User: The target is a bacterial peroxiredoxin.

Target sequence: MTTFLKVGDKAPDFSLSATGDTTVRLYDALKQGPVLLLFYPLDWSPVCTKELCGINDGFREFKNLGIQVLGISVDSVFSHGAFAEKHGISFPLLSDFNREVCTLYGVKHEEILGLKGIAKRSVFIIDTSGFLRFVWVSDDPSVMPDMDEIKRQIKALR

Starting minibinder: GIDALDFFEEYFDLEDFSEEDREQLDDILNKMPALLRLYGKKDPEEAYDYVRDLMNSQMRSFAKALGFSPEEEAKFLAAADKFFEEIYREEFA

In silico complex, binder last:
Amino acid sequence: MTTFLKVGDKAPDFSLSATGDTTVRLYDALKQGPVLLLFYPLDWSPVCTKELCGINDGFREFKNLGIQVLGISVDSVFSHGAFAEKHGISFPLLSDFNREVCTLYGVKHEEILGLKGIAKRSVFIIDTSGFLRFVWVSDDPSVMPDMDEIKRQIKALR
Amino acid sequence: GIDALDFFEEYFDLEDFSEEDREQLDDILNKMPALLRLYGKKDPEEAYDYVRDLMNSQMRSFAKALGFSPEEEAKFLAAADKFFEEIYREEFA
């Protein structure tokens, strides 16, 4: 049974392999500050490239606002590593290779783009206590999140 | 479409791959047709170069993690090139 997370819910914990030969555990990251989780369908696709590069261009602003950005897709760490290198992505890309985290967050496409079990484009903002402060999920992989709204929500964490 | 691991195995011996290694190789290969379709709508020839390069970047990183010798890596990339030619032909022939 798929569960839809909403504002005020406790964000489920997880640990995933990430770029830079690292492992990221959500609740360890939350000890350092609030987190923006960015789920996306597929490394290298035109829409995902535009989205991630757009967030990366504003990465200093996100750091100045005190939020950590974590990108998540079901791609392998080898795809993430090559993709981050090619496009100069500075924030961690986490590999949900086994679809466990996108399932846990209720953001898994059953089948789309000829692929099974890839993540829906979505944004979760999580405060340091582990509570969801913003949730946006799209069933349409071509729809981009509203970056101005995300910035407003991050500022509202204060 | 083609079974990526069955096709790849015609050109490169996977006998010593763990189940995890096979799954990771399969993931790299199976995403290439989707990327070809997404980039190839306007200009298939430009999509060829771009998507082949991003596939091979992933394959080199994977070969390094597996500890391949230069000779093994060259064979591995050649098998990836064979696979890429087949999926390109299937998408745009």

All structures and binding outcomes here are predictions from modeled target–binder complexes, not measurements.

The first design makes the substitution L35T in binder helix 2, where leucine rests against target L42, W44 and S45. What happens?

Model: Predicted affinity decreases. T35 reaches W44 but no longer L42 or S45, which suggests that threonine is too short and polar to cover this patch. The starting design remains the baseline.

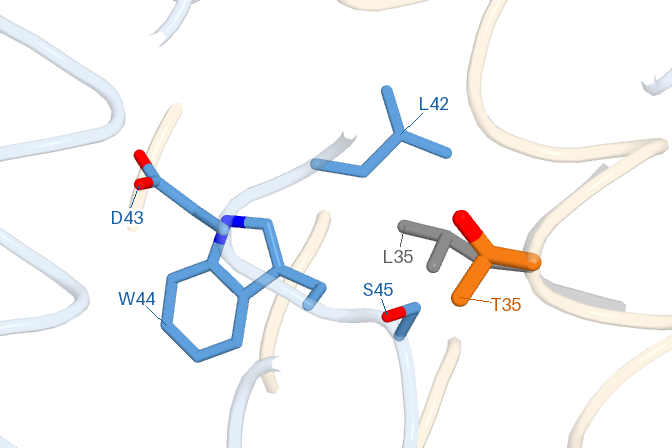
L35T beside target L42, D43, W44 and S45, with the old side chain gray, the new one orange and target residues blue. Each close-up shows one of several predicted models, with close polar atoms joined by dashes; only those that persist from model to model count as bonds in the text.

User: What about D27E, L38K and Y50H together? In helix 2, D27 touches target F97, hydrogen-bonds to the S76 backbone and lies near the like-charged D75, while binder L38 meets target S45 and P46. Y50, in helix 3, only grazes target W44, K86 and H87.

Model: Computed binding goes down sharply. The binder cannot be placed reliably, so its new contacts are unknown. Putting a charge where L38 makes nonpolar contact could be costly, but no single substitution can be blamed. None is kept.

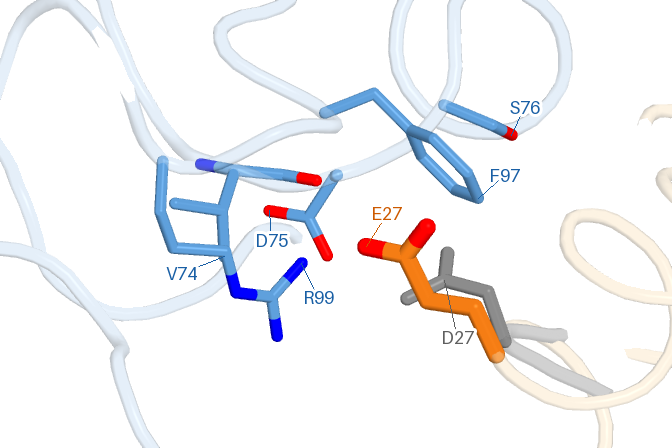
D27E laid onto the baseline pose, near target V74, D75, S76, F97 and R99.

User: Another design combines Y39V, Y50L and Q58M. Y39, in helix 2, lies against target W44, S45 and P46 and hydrogen-bonds to the W44 backbone. Binder Y50 has only its glancing contacts, and Q58, also in helix 3, touches and hydrogen-bonds to target S79.

Model: Predicted binding is much weaker, with no dependable model of the complex. Valine and methionine lack the polar groups of the residues they replace, so lost hydrogen bonds may contribute, though the effects cannot be separated. The baseline stands.

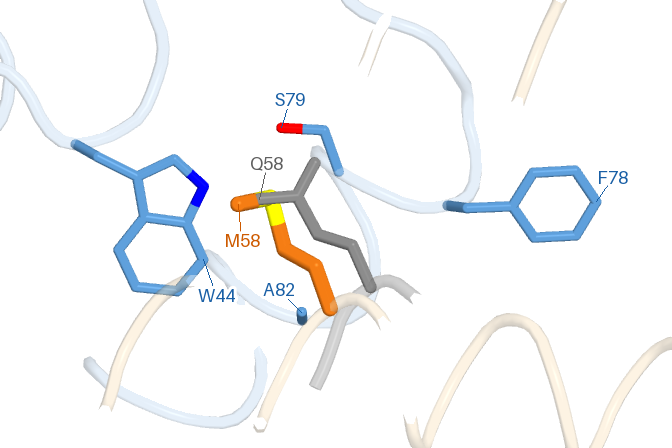
Q58M with target W44, F78, S79 and A82.

User: L54, in helix 3, leans on target W44. How does L54D fare?

Model: It is expected to hurt. D54 still touches W44 and even adds a hydrogen bond to it, but that probably fails to repay the cost of stripping water from a carboxylate beside a large aromatic ring. The baseline keeps leucine.

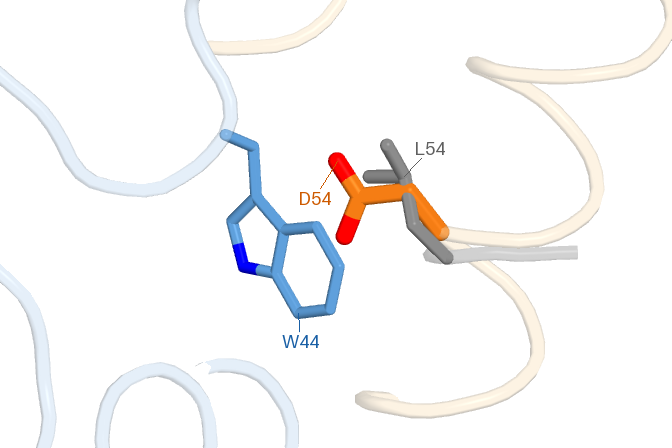
L54D next to target W44.

User: Back at binder L35, which contacts target L42, W44 and S45, what does L35K do?

Model: Predicted affinity decreases greatly, and no trustworthy binding arrangement emerges. Lysine has the length that threonine lacks but brings a charge. Taken together, the two results suggest that this site needs hydrophobic bulk, and L35 stays.

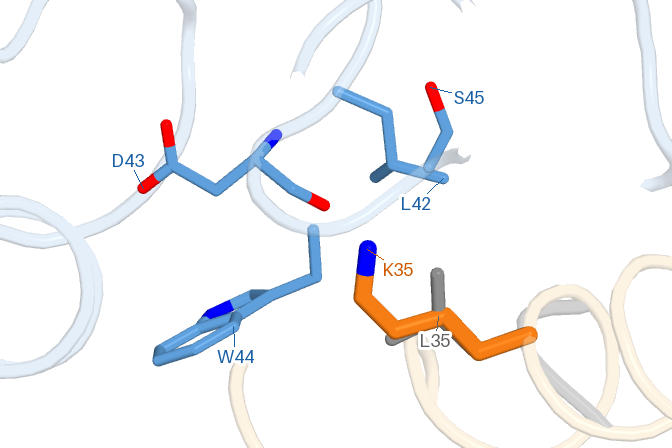
L35K superimposed on the baseline pose, with target L42, D43, W44 and S45.

User: Suppose D27E comes with L38I and S61G. D27 has its hydrogen bond to target S76 and sits by D75 and F97. Binder L38 touches target S45 and P46, and S61, in helix 3, just brushes target F78.

Model: Computed binding goes down. E27 keeps F97 and is no longer close to D75, but loses the hydrogen bond. I38 retains only P46, G61 still skims F78, and binder K31 loses contact with target L115. The thinner interface may explain the decline, without singling out a substitution. The baseline is unchanged.

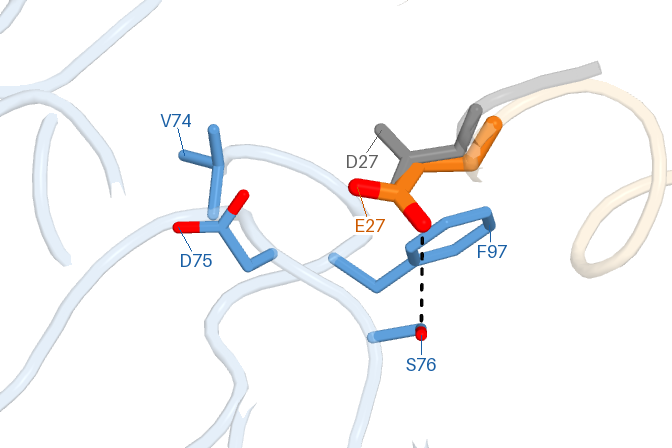
D27E among target V74, D75, S76 and F97.

User: And S61R alone, replacing that serine at the edge of target F78?

Model: Predicted affinity increases. R61 extends along target F78, G81 and A82 and forms a salt bridge with E85. Arginine seems to suit the site in two ways: its long stem covers surface that serine cannot reach, and its positive tip meets an acidic partner. This design becomes the baseline.

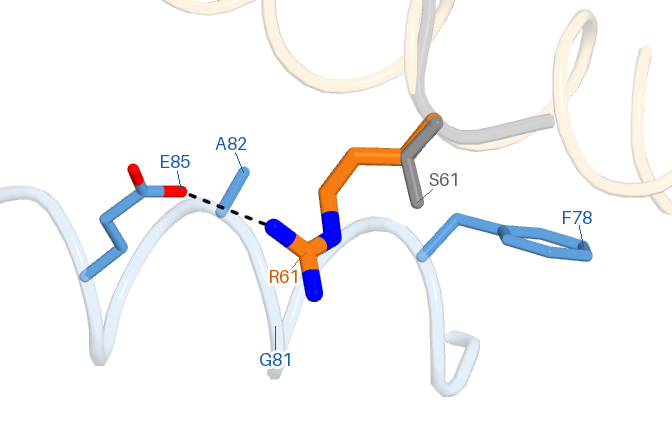
S61R with target F78, G81, A82 and E85.

User: On that baseline, what follows from D27K, Y39V and R61L? D27 sits by target D75 and F97. Binder Y39 has its hydrogen bond and packing along target W44 to P46, and R61 makes the contacts just described.

Model: The combination is expected to hurt badly, and the binder's placement becomes uncertain. Lysine might seem a good match for target D75, but leucine cannot form the E85 salt bridge and valine cannot supply tyrosine's hydrogen bond. Any of the three could contribute, and none is carried forward.

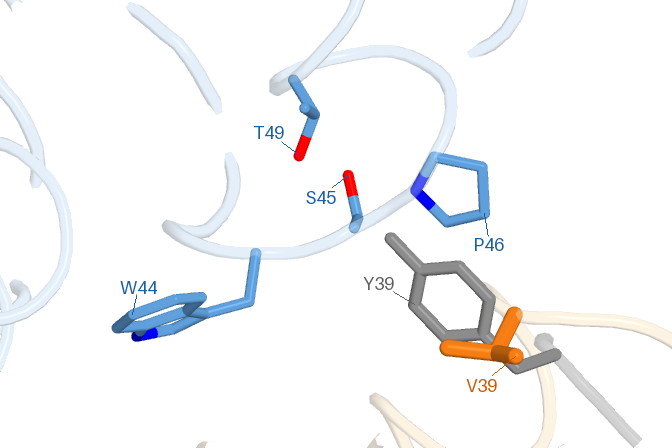
Y39V overlaid on the baseline pose, beside target W44, S45, P46 and T49.

User: In the current baseline, L38 rests on target P46. What is the result of L38Y?

Model: Computed binding goes down steeply. Y38 finds no stable contact with the target. Nearby, binder K31 loses target L115, and binder L35 loses target L42 and S45. The larger ring probably fits poorly and disturbs the seating of helix 2, so the baseline retains L38.

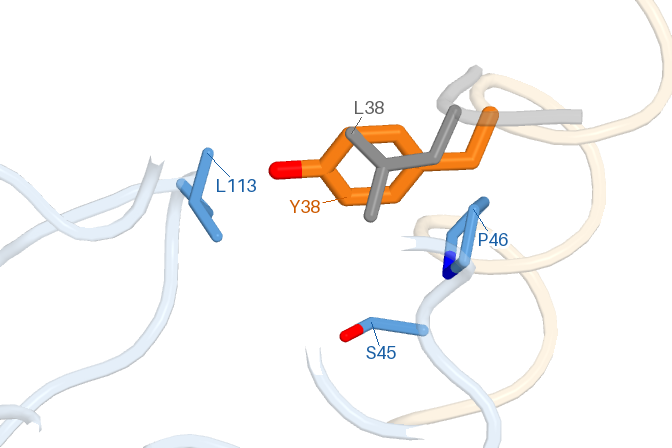
L38Y near target S45, P46 and L113.

User: Consider N30E, K31E and Y39R, all in helix 2. N30 hardly reaches target L115. K31 lies against target L42 and L115 and makes a salt bridge with D75, while Y39 holds the target's W44 to P46 stretch.

Model: Predicted binding is far weaker, and the model is too uncertain to show new contacts. Reversing the charge at 31 could turn attraction to D75 into repulsion, and arginine may replace the Y39 ring poorly, but neither idea is tested separately. The S61R design remains the baseline.

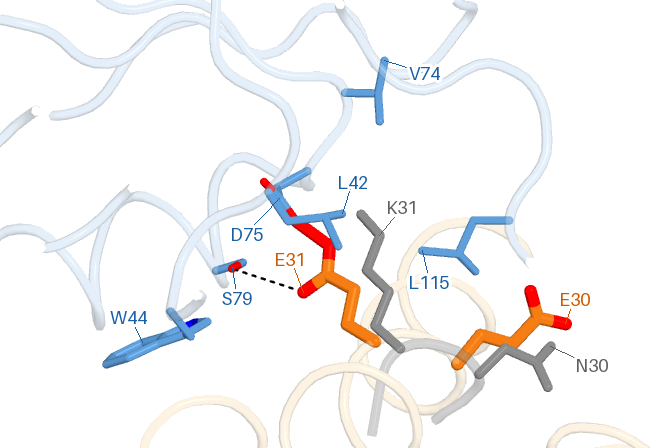
K31E and N30E with target L42, W44, V74, D75, S79 and L115.

User: Earlier in helix 2, a design makes E20Q, E23A and Q24Y. E20 has no lasting target contact, E23 touches target F97, and Q24 touches target F78 and F97. How does it compare?

Model: Computed binding goes up. Y24 lies against target S76 as well as F78 and F97, while A23 keeps its F97 contact and Q20 grazes that ring. An aromatic side chain beside two phenylalanines is a plausible gain, as is shedding negative charge near them, but the credit belongs to the group. All three join R61 in the baseline.

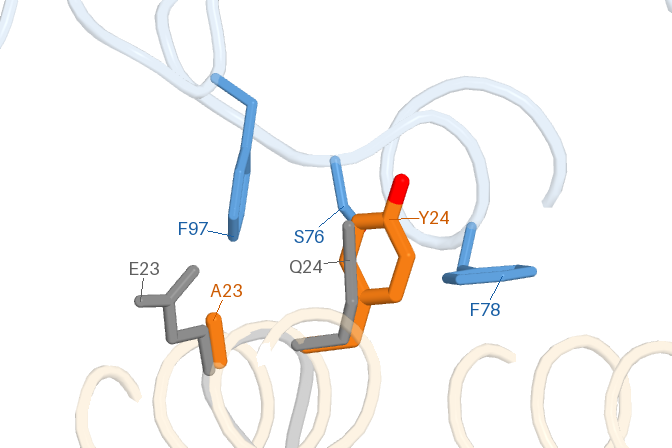
Q24Y and E23A beside target S76, F78 and F97.

User: With Y24 now against target S76, F78 and F97, what does Y24L do?

Model: Predicted affinity decreases. L24 touches both phenylalanines but not S76. Hydrophobicity alone seems insufficient here, and tyrosine's reach and flat ring probably matter. Y24 stays.

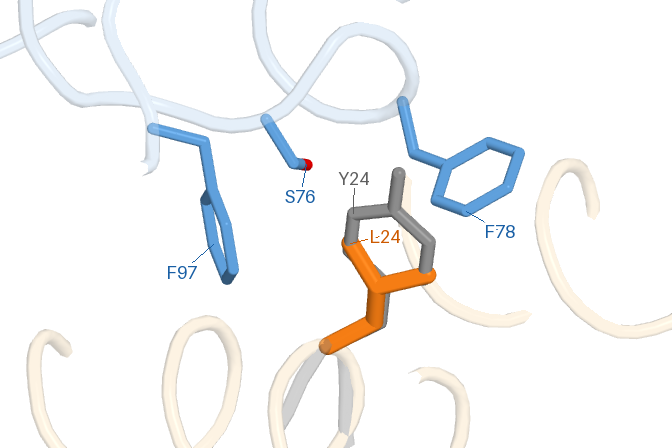
Y24L with target S76, F78 and F97.

User: Its neighbor A23 contacts target F97. What about A23V?

Model: This substitution is expected to hurt. V23 still touches F97, and binder D27 is no longer near the like charge of target D75, so the contacts do not explain the result. Valine's lower tendency to form helices is one possibility. The baseline keeps A23.

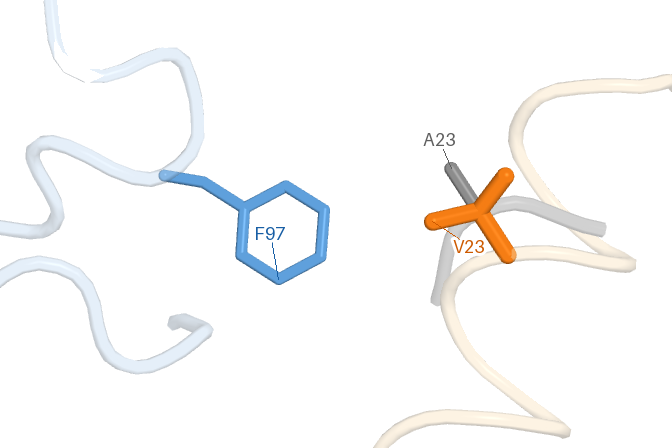
A23V next to target F97.

User: Binder L54 still sits on target W44. How does L54A turn out?

Model: Predicted binding is stronger. A54 keeps the W44 contact, and binder Y50 now settles against target W44 and H87, with a hydrogen bond to H87. The smaller side chain may leave room for Y50 to engage. Given the aspartate result, position 54 appears to prefer something both small and uncharged. L54A enters the baseline.

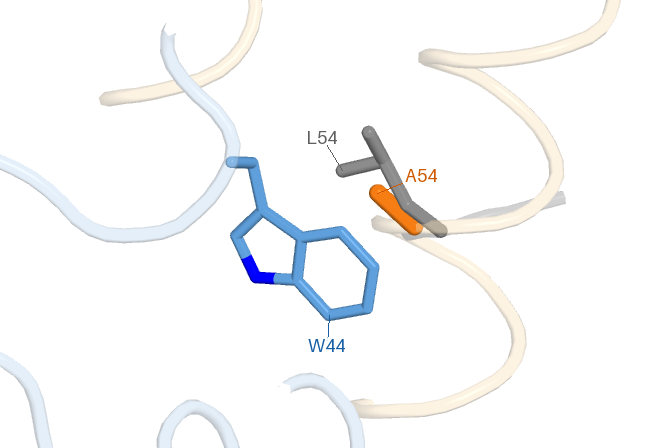
L54A beside target W44.

User: What happens with K31Y, where the lysine touches target L42 and L115 and pairs with D75?

Model: Computed binding goes down. Y31 keeps the L42 and L115 contacts but has no salt bridge. Binder A34 loses target L115, and binder L35 loses target L42. Meanwhile, binder Y50 gains target K86, and binder D27 is no longer close to D75. The missing charge pair and looser helix 2 packing probably outweigh those changes, and K31 stays.

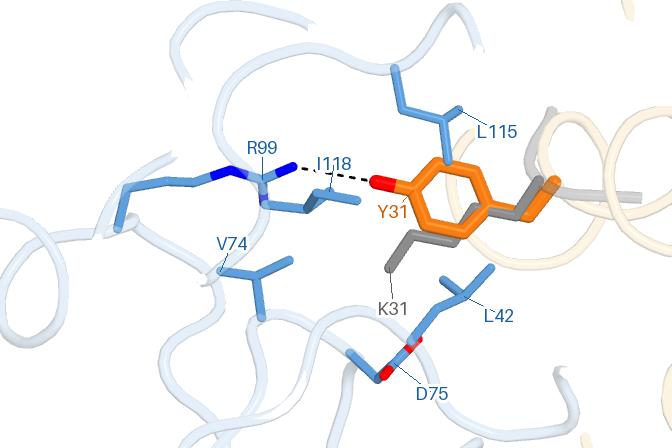
K31Y among target L42, V74, D75, R99, L115 and I118.

User: Which design is best overall?

Model: The one carrying E20Q, E23A, Q24Y, L54A and S61R. Its predicted binding is much stronger than that of the starting design, and its interface is modeled with confidence.

Final sequence: GIDALDFFEEYFDLEDFSEQDRAYLDDILNKMPALLRLYGKKDPEEAYDYVRDAMNSQMRRFAKALGFSPEEEAKFLAAADKFFEEIYREEFA

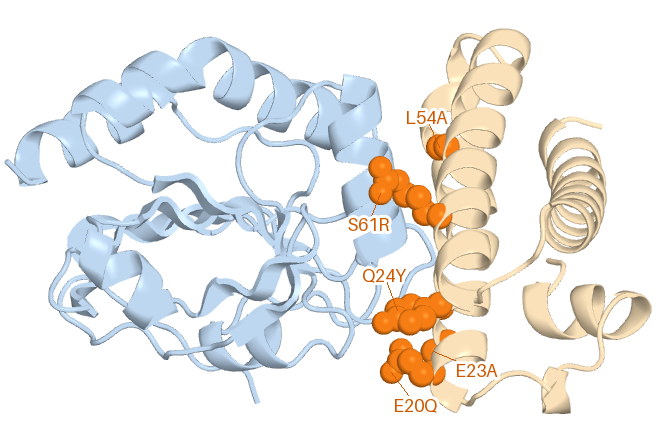
The whole final complex, with the target pale blue, the binder pale orange and side chains that differ from the start as orange spheres.

User: What does this target want from a binder?

Model: The predictions favor two helices covering the target's L42 to P46 stretch and its F78 and F97 rings. On binder helix 2, that means leucines at 35 and 38, tyrosine at 24, alanine over valine at 23, and lysine at 31 to pair with target D75. Binder Y39 supplies packing and a hydrogen bond to the target backbone, though it is never changed alone.

On helix 3, they favor a small, uncharged residue at 54, with Y50 reaching target W44 and H87, and a long, positive side chain at 61 for target E85. In the final model, binder D53 also pairs with target K86, Q58 meets target W44 and S79, and F62 and A65 touch target F78, but their individual contributions are untested.

The predictions argue against polar or charged residues at 35, a bulky ring at 38, an acid at 54, and giving up the salt bridge at 31.